Editing a minibinder against a bacterial substrate binding domain

The target was a substrate binding domain-containing protein from Pseudomonadota, possibly represented by a single domain, and the binder was a helical design of 67 residues. All structures and changes in binding described here were computed, not measured.

Target sequence: MFTLVAATRTSTCPALAQDLIEGSFDLALRSAALADSSLKCRKLADDRRVLCASPGYLDQRGIPLHPDHLAGHQLIGFRDASPKELIGRDGQTGLFHPGQAGGRLVLDDGLSQKVATLAGAGISMNSLWSVYRELADGTLVRVLPEHEINDQSSLWLVYPKSNVLTAKVRILIDFLLEKIATSPVWA

Starting design: SLTRDEVMEALGISPRARKKIKSPEALEMIALFQGFSADDLRELRDRLIANGVNPDSLLLSAAEIAQ

This is the structural model for those sequences.
């Protein structure tokens, strides 16, 4: 079974590495490479991330116009997420820091964060590859769109070295690299 | 974006396999493929078939296909 796993943001996940080695998954898509000698990692694309929320949440809680307003909002994040710097068009900086918000929801994977954001639980930072369709159809809306997240992150394909030899995994990896690396649909 | 049905049609997913697709993992794979053109997905299908790979295996395990 081919499985795309949106692993925890930046952390190494020993359970994911074990699942790949034991053959529970053939291929993983991650925002960080795994440091394991039995795994191969290939960069697929830049991992651009944005702040977003549902229209329903914003209708009830107001639209933040400055990063300082985020302290009064419900922020969705990973348990151990570090603060992320937000850079305004004029070079002013702010923070996205769920740990310091008045309300927070902790979810340990990107799909759970997306589902909670769609349900109106708060504001989250999500990868464009995960949310670009919802942004396009308006079921999610960008928050602080004039602020860039100052984060150098990449999207990685992670797979066992042995699985490079199977036609199934090789064909899919080659297809993804060929079609996404030069022109990702979410860009 | 393609619909789920358009993705499965372009990939050559069998009608029997389409009825078996329920896992969150399979739905995430379909969502990834919804961002490609139908011509790109047909190219993937053709590469799989030319190498003896059943396209249903993109979305189902061997055990699920056998059921």
């Amino acid at each position: 079974m081919f499985t795309l796993v949106a692993a925890t943001r930046t952390s190494t996940c020993p359970a994911l590495a074990q699942d790949l080695i034991e053959g529970s998954f053939d291929l993983a898509l991650r925002s960080a490479a795994l440091a394991d000698s039995s795994l191969k990692c290939r960069k697929l694309a830049d991992d651009r991330r944005v702040l977003c929320a549902s229209p329903g949440y914003l209708d009830q809680r107001g639209i933040p116009l400055h990063p300082d307003h985020l302290a009064g909002h419900q922020l969705i994040g990973f348990r151990d997420a570090s603060p992320k710097e937000l850079i305004g068009r004029d070079g002013q900086t702010g923070l996205f820091h769920p740990g310091q918000a008045g309300g927070r929801l902790v979810l340990d994977d990107g799909l759970s964060q997306k589902v909670a954001t769609l349900a109106g639980a708060g504001i989250s930072m999500n990868s464009l590859w995960s949310v670009y369709r919802e942004l396009a159809d308006g079921t999610l809306v960008r928050v602080l769109p004039e602020h860039e997240i100052n984060d150098q992150s990449s999207l990685w394909l992670v797979y066992p070295k042995s699985n490079v030899l199977t036609a199934k995994v090789r064909i899919l990896i080659d297809f993804l690299l060929e079609k996404i690396a030069t022109s990702p649909v979410w860009a | 974006s393609l619909t789920r049905d358009e993705v499965m049609e372009a990939l050559g997913i069998s009608p029997r396999a389409r009825k078996k697709i329920k896992s969150p993992e399979a739905l995430e794979m379909i969502a990834l493929f919804q961002g490609f053109s139908a011509d790109d997905l047909r190219e993937l299908r053709d590469r799989l078939i030319a190498n003896g790979v059943n396209p249903d295996s993109l979305l189902l395990s061997a055990a699920e296909i056998a059921q």

The binder made most of its contacts through helices 3 and 4. From helix 3, M29 lay against target L4, F33 against target L172 and Q34 against target R133. F36, in the following loop, rested on target F175, K179 and I180. Helix 4 placed L44 on target F175 and L48 on target I171, while its D40, E43 and R47 met the target's charged E178 and K179.

The first candidate carried L32I, in helix 3, where the leucine grazed target L4 and L176. It was predicted to match the starting design. The isoleucine lightly touched target A6, L29 and L176, and binder M29 picked up target A6. One loosely fitting hydrophobic side chain had apparently replaced another.

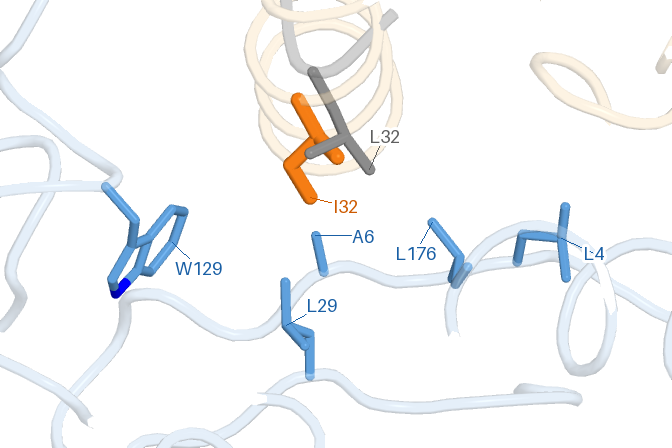
L32I near target L4, A6, L29 and L176, with the old side chain in gray, the new one in orange and target residues in blue. Here and below, any dashes link polar atoms that lie close in one sampled model; the description keeps to bonds found in a majority of the models.

E28I, also in helix 3, replaced a glutamate that lay against target L111. It amounted to a neutral edit for predicted binding. The isoleucine made no lasting contact with the target, which suggested that the glutamate's contact had been worth little.

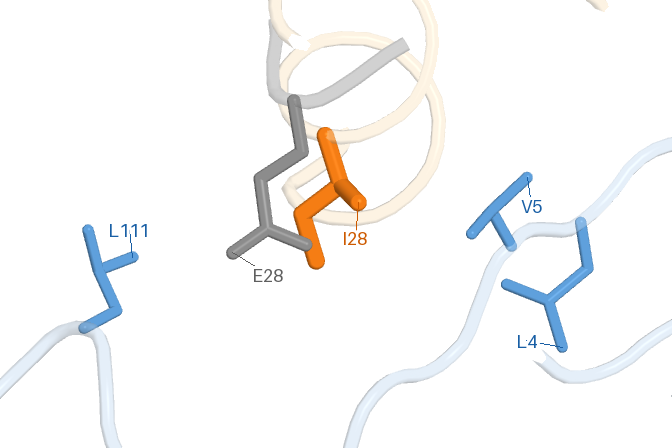
E28I with target L4, V5 and L111.

E28Y put an aromatic ring in place of that same glutamate beside target L111. Under this edit, predicted binding was essentially unaffected. The tyrosine packed against target A6, L111 and W129 and hydrogen bonded to the L111 backbone. The contacts did not explain why this fuller fit brought no gain.

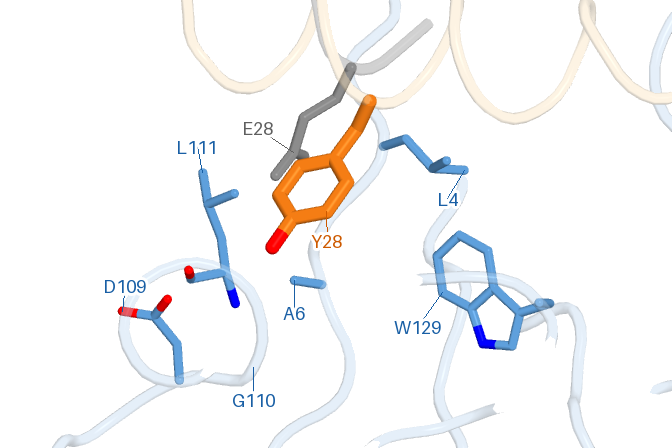
E28Y with target A6, L111 and W129.

F33M changed the helix 3 phenylalanine that rested on target L172. Judged against the best design so far, it conferred no clear change in predicted binding. The methionine only brushed target L172 and F175, but a long, flexible hydrophobic side chain seemed an adequate substitute for the ring.

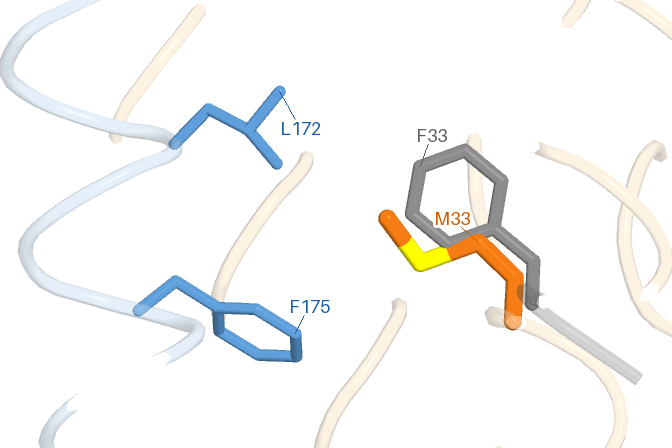
F33M with target L172 and F175.

R16K altered a helix 2 arginine with no regular target contact. The candidate stood about level with the best design so far in predicted binding. The lysine likewise stayed clear of the target and kept the positive charge. Binder Q34 lost its contact with target R133, at no evident cost.

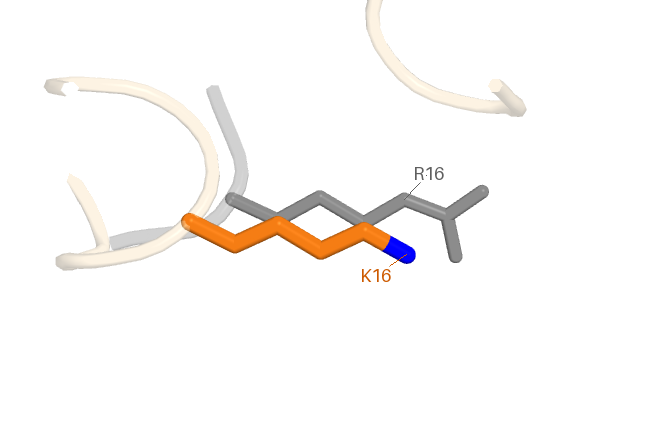
R16K, with no target residue near enough to be drawn.

V53I enlarged a valine in the loop after helix 4, where it sat against target A167 and K168. This counted as a neutral edit for modelled binding. The isoleucine kept the same partners, so its extra carbon probably found little more to cover.

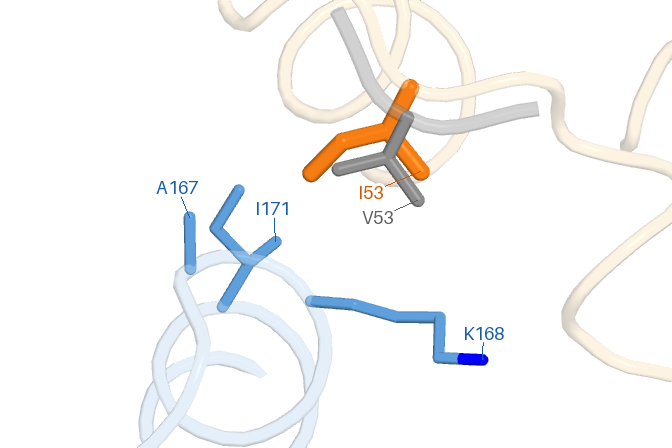
V53I with target A167, K168 and I171.

V53T gave that valine, next to target A167 and K168, a polar replacement of similar shape. With threonine there, predicted binding was much the same. It held on to K168 but not A167, and binder L58 gained a contact with target L172. The position appeared to tolerate modest changes in both size and polarity.

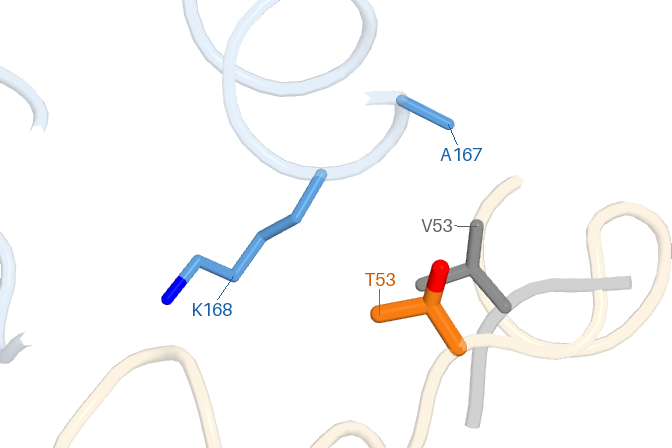
V53T with target A167 and K168.

E43D shortened a helix 4 glutamate that formed a salt bridge with target K179 but lay near the like charge of target E178. Compared with the best design so far, it brought no real change in computed binding. The aspartate kept the bridge and was no longer close to E178, so any repulsion it relieved was probably mild.

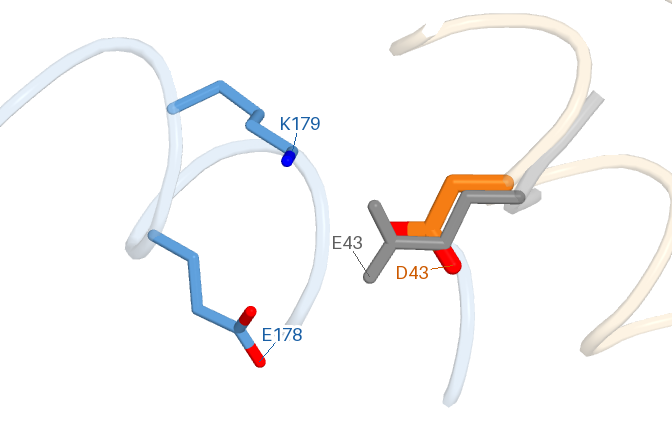
E43D with target E178 and K179.

R47S removed a helix 4 arginine that packed against target I171, formed a salt bridge with E178 and sat near the positive K179. The candidate was predicted to perform about as well as the best design so far. The serine just reached I171. Binder F33 and L58 gained contacts with target F175 and L172 respectively, and binder E43 was no longer near target E178. These changes, with less crowding of positive charges, may have offset the lost bridge.

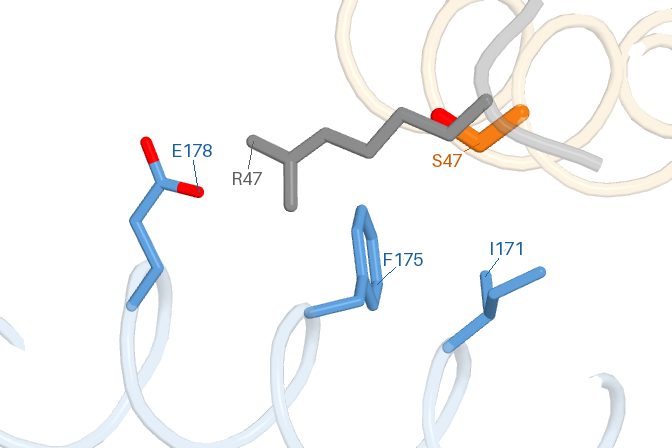
R47S with target I171, F175 and E178.

D40T replaced a helix 4 aspartate that lay against target F175 and K179 and formed a salt bridge with the lysine. It was an upgrade to predicted binding, and this candidate became the best design so far. The threonine packed against both residues without the bridge. The binder shifted, moving its M29 from target L4 onto L29 and L176 and bringing its E25 against target A28. An uncharged side chain with a methyl group may have suited the F175 ring better than a carboxylate, which is costly to remove from water, though the new seating could also have contributed.

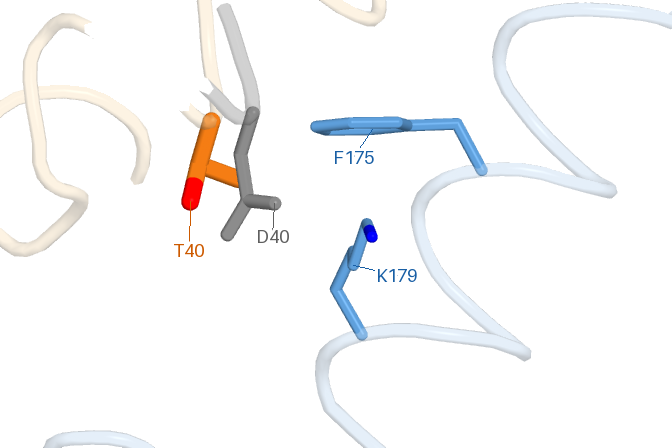
D40T with target F175 and K179.

On the design now carrying T40, E28D shortened a glutamate that only skimmed target L4, V5, L29 and W129. Under this edit, predicted binding was worse. The aspartate packed against target A6 and the binder moved. Its M29 left target L29 for L4, and its E25 lost target F25 and A28, although binder R47 and S61 gained contacts. Since isoleucine and tyrosine had been tolerated earlier, the cause may have been aspartate's weak preference for helices, or a charge held close to the backbone beside a hydrophobic surface.

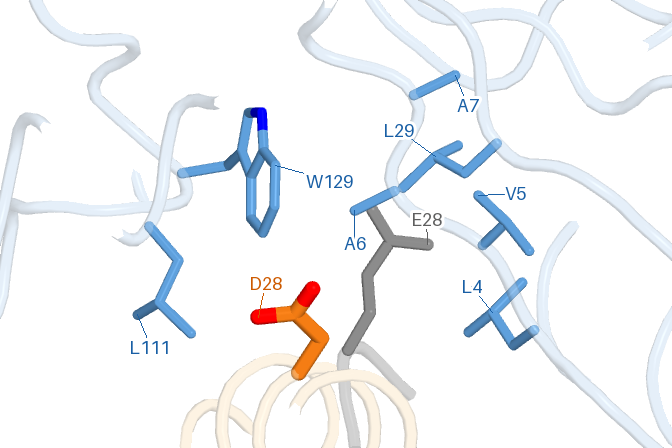
E28D with target L4, A6, L29 and W129.

F33S put a small polar residue in place of the phenylalanine on target L172. Judged against the best design so far, it greatly diminished predicted binding. The serine made only glancing contact with target F2 and L4, and the binder settled differently. Its L2 and A10 met target V115 and its A31 met L111, while its S1 and Q34 left target R133 and its M29 left L29. Given that methionine had served earlier, the position probably needed hydrophobic bulk more than an aromatic ring.

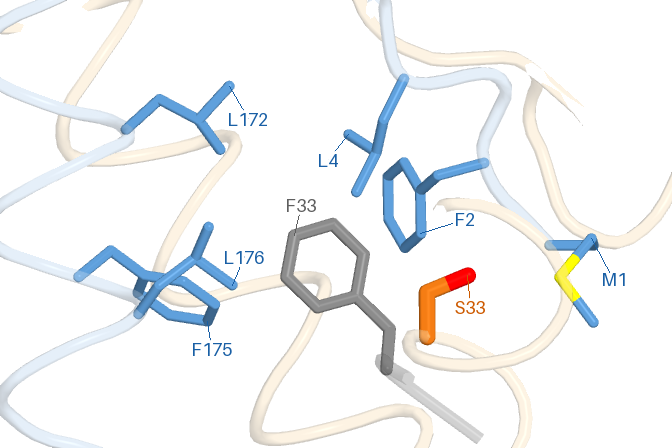
F33S with target F2, L4, L172 and F175.

A31W greatly enlarged a helix 3 alanine that lay just within reach of target Y132 and R133. The candidate roughly matched the best design so far in predicted binding. The tryptophan packed against target W129, S130 and R133, with a backbone hydrogen bond to R133. However, the binder shifted, and its S1, E25 and M29 lost target R133, A28 and L29 respectively. Making room for the ring may have cost as much as the ring gained.

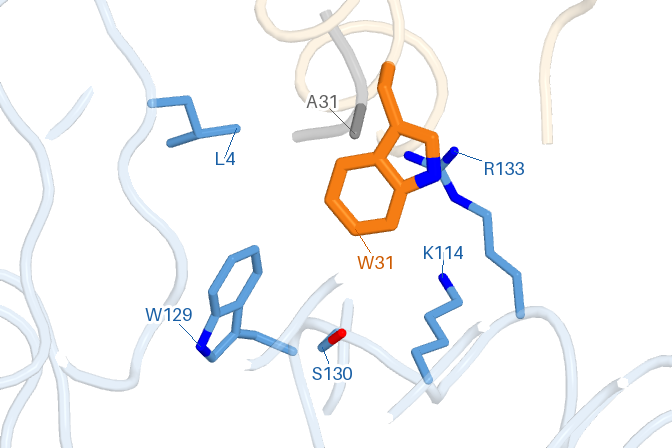
A31W with target W129, S130 and R133.

A31E placed a negative charge at the same alanine, on the fringe of target Y132 and R133. This was an upgrade to modelled binding, and the new best design so far carried both T40 and E31. The glutamate formed a salt bridge with target K114, hydrogen bonded to S130 and packed against W129 and S130. Binder L32 also gained target W129, while binder E25 lost target F25. Unlike tryptophan, the slim, charged side chain seemed able to satisfy these polar partners without displacing the binder.

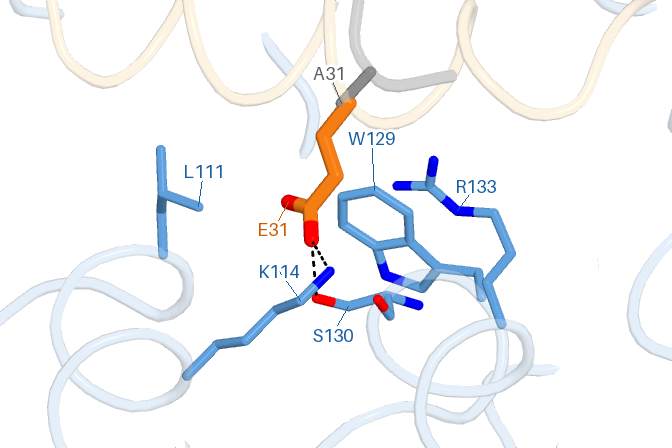
A31E with target K114, W129 and S130.

I65L changed a helix 5 isoleucine that made only faint contact with target K168. With leucine there, predicted binding was about the same. The new side chain had no persistent target contact, suggesting that this position added little to the interface.

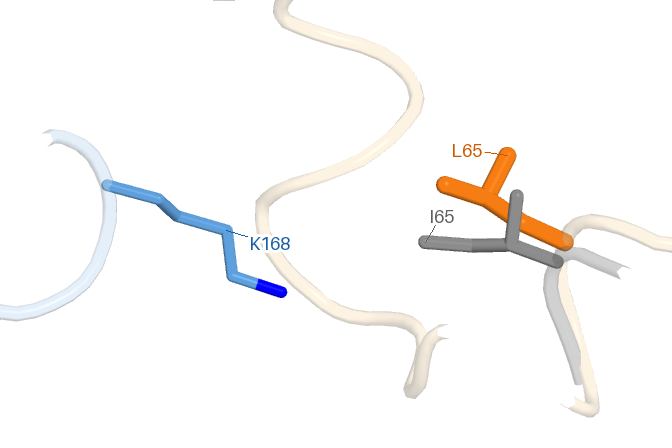
I65L with target K168.

E64Q removed the charge from a helix 5 glutamate that had no consistent partner on the target. Set against the best design so far, it conferred no appreciable change in predicted binding. The glutamine found no partner either. Binder E25 and S61 gained contacts with target F25 and S24 respectively, but these were apparently too peripheral to matter.

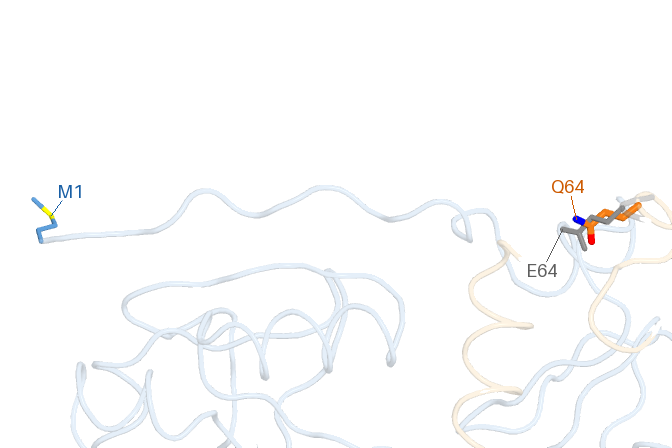
E64Q with target M1.

R18K exchanged a helix 2 arginine that did not regularly touch the target. The candidate was predicted to keep pace with the best design so far. The lysine also stayed off the target, though binder E25 regained target F25. Keeping the same charge outside the interface probably disturbed little.

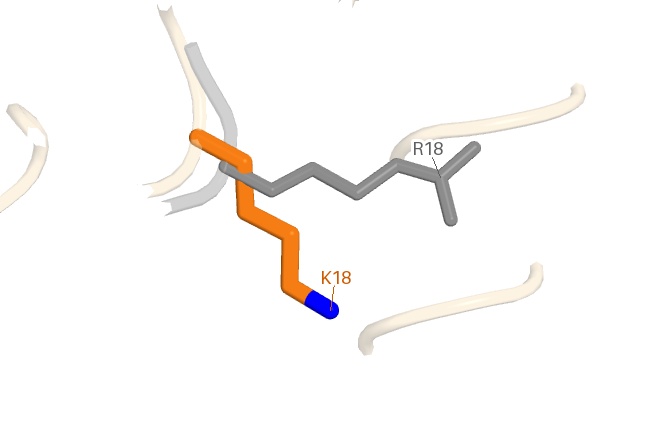
R18K, with no target residue close enough to be shown.

E28P put proline into helix 3, where the glutamate now grazed target L29, G110, L111 and W129. It was a downgrade to predicted binding. The proline lightly touched target A6 and W129, and the binder shifted. Farther along the chain, binder L58 lost target L172 and binder L60 lost its backbone hydrogen bond to target K168. Proline lacks a backbone amide hydrogen and may have distorted the helix. Together with the aspartate result, this suggested that backbone shape mattered more here than any one side-chain contact.

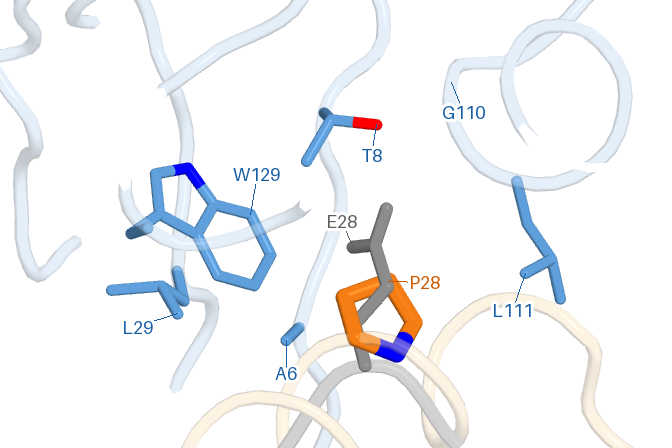
E28P with target A6, L111 and W129.

The best design overall carried D40T and A31E. It was predicted to bind far better than the starting design, and its interface was modelled with confidence.

Final design: SLTRDEVMEALGISPRARKKIKSPEALEMIELFQGFSADTLRELRDRLIANGVNPDSLLLSAAEIAQ

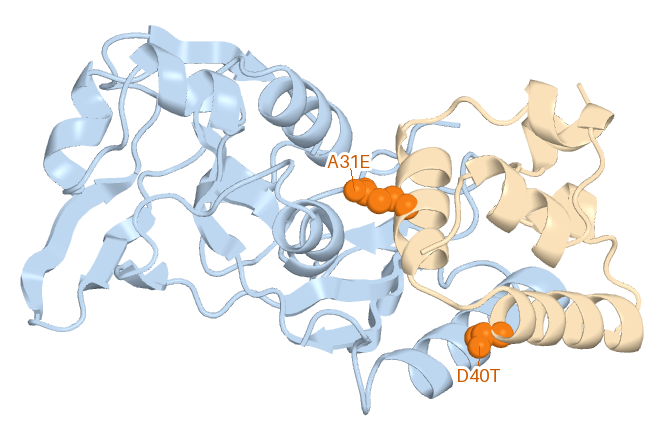
The whole final complex, with the target in pale blue, the binder in pale orange and the side chains that differ from the start as orange spheres.

For this target, the predictions favored a hydrophobic center with well-matched polar groups around it. Binder M29 and L32 covered target L29, with M29 also reaching L176 and L32 reaching W129, I180 and W186. Position 33 called for a large hydrophobic side chain near target L172, either phenylalanine or methionine. Binder F36 and L44 covered target F175, and L48 and N51 lay on target I171, though these positions were never varied.

At binder position 31, the predictions favored glutamate, which reached target K114 and S130. At position 40, beside target F175, they preferred uncharged threonine to aspartate, even at the price of a salt bridge. Binder positions 43, 47 and 53 accepted the alternatives tried, as did the outlying positions in helices 2 and 5. The choices they disfavored were a small polar residue at 33 and aspartate or proline at 28, while large aromatics at 28 or 31 added contacts without improving predicted binding.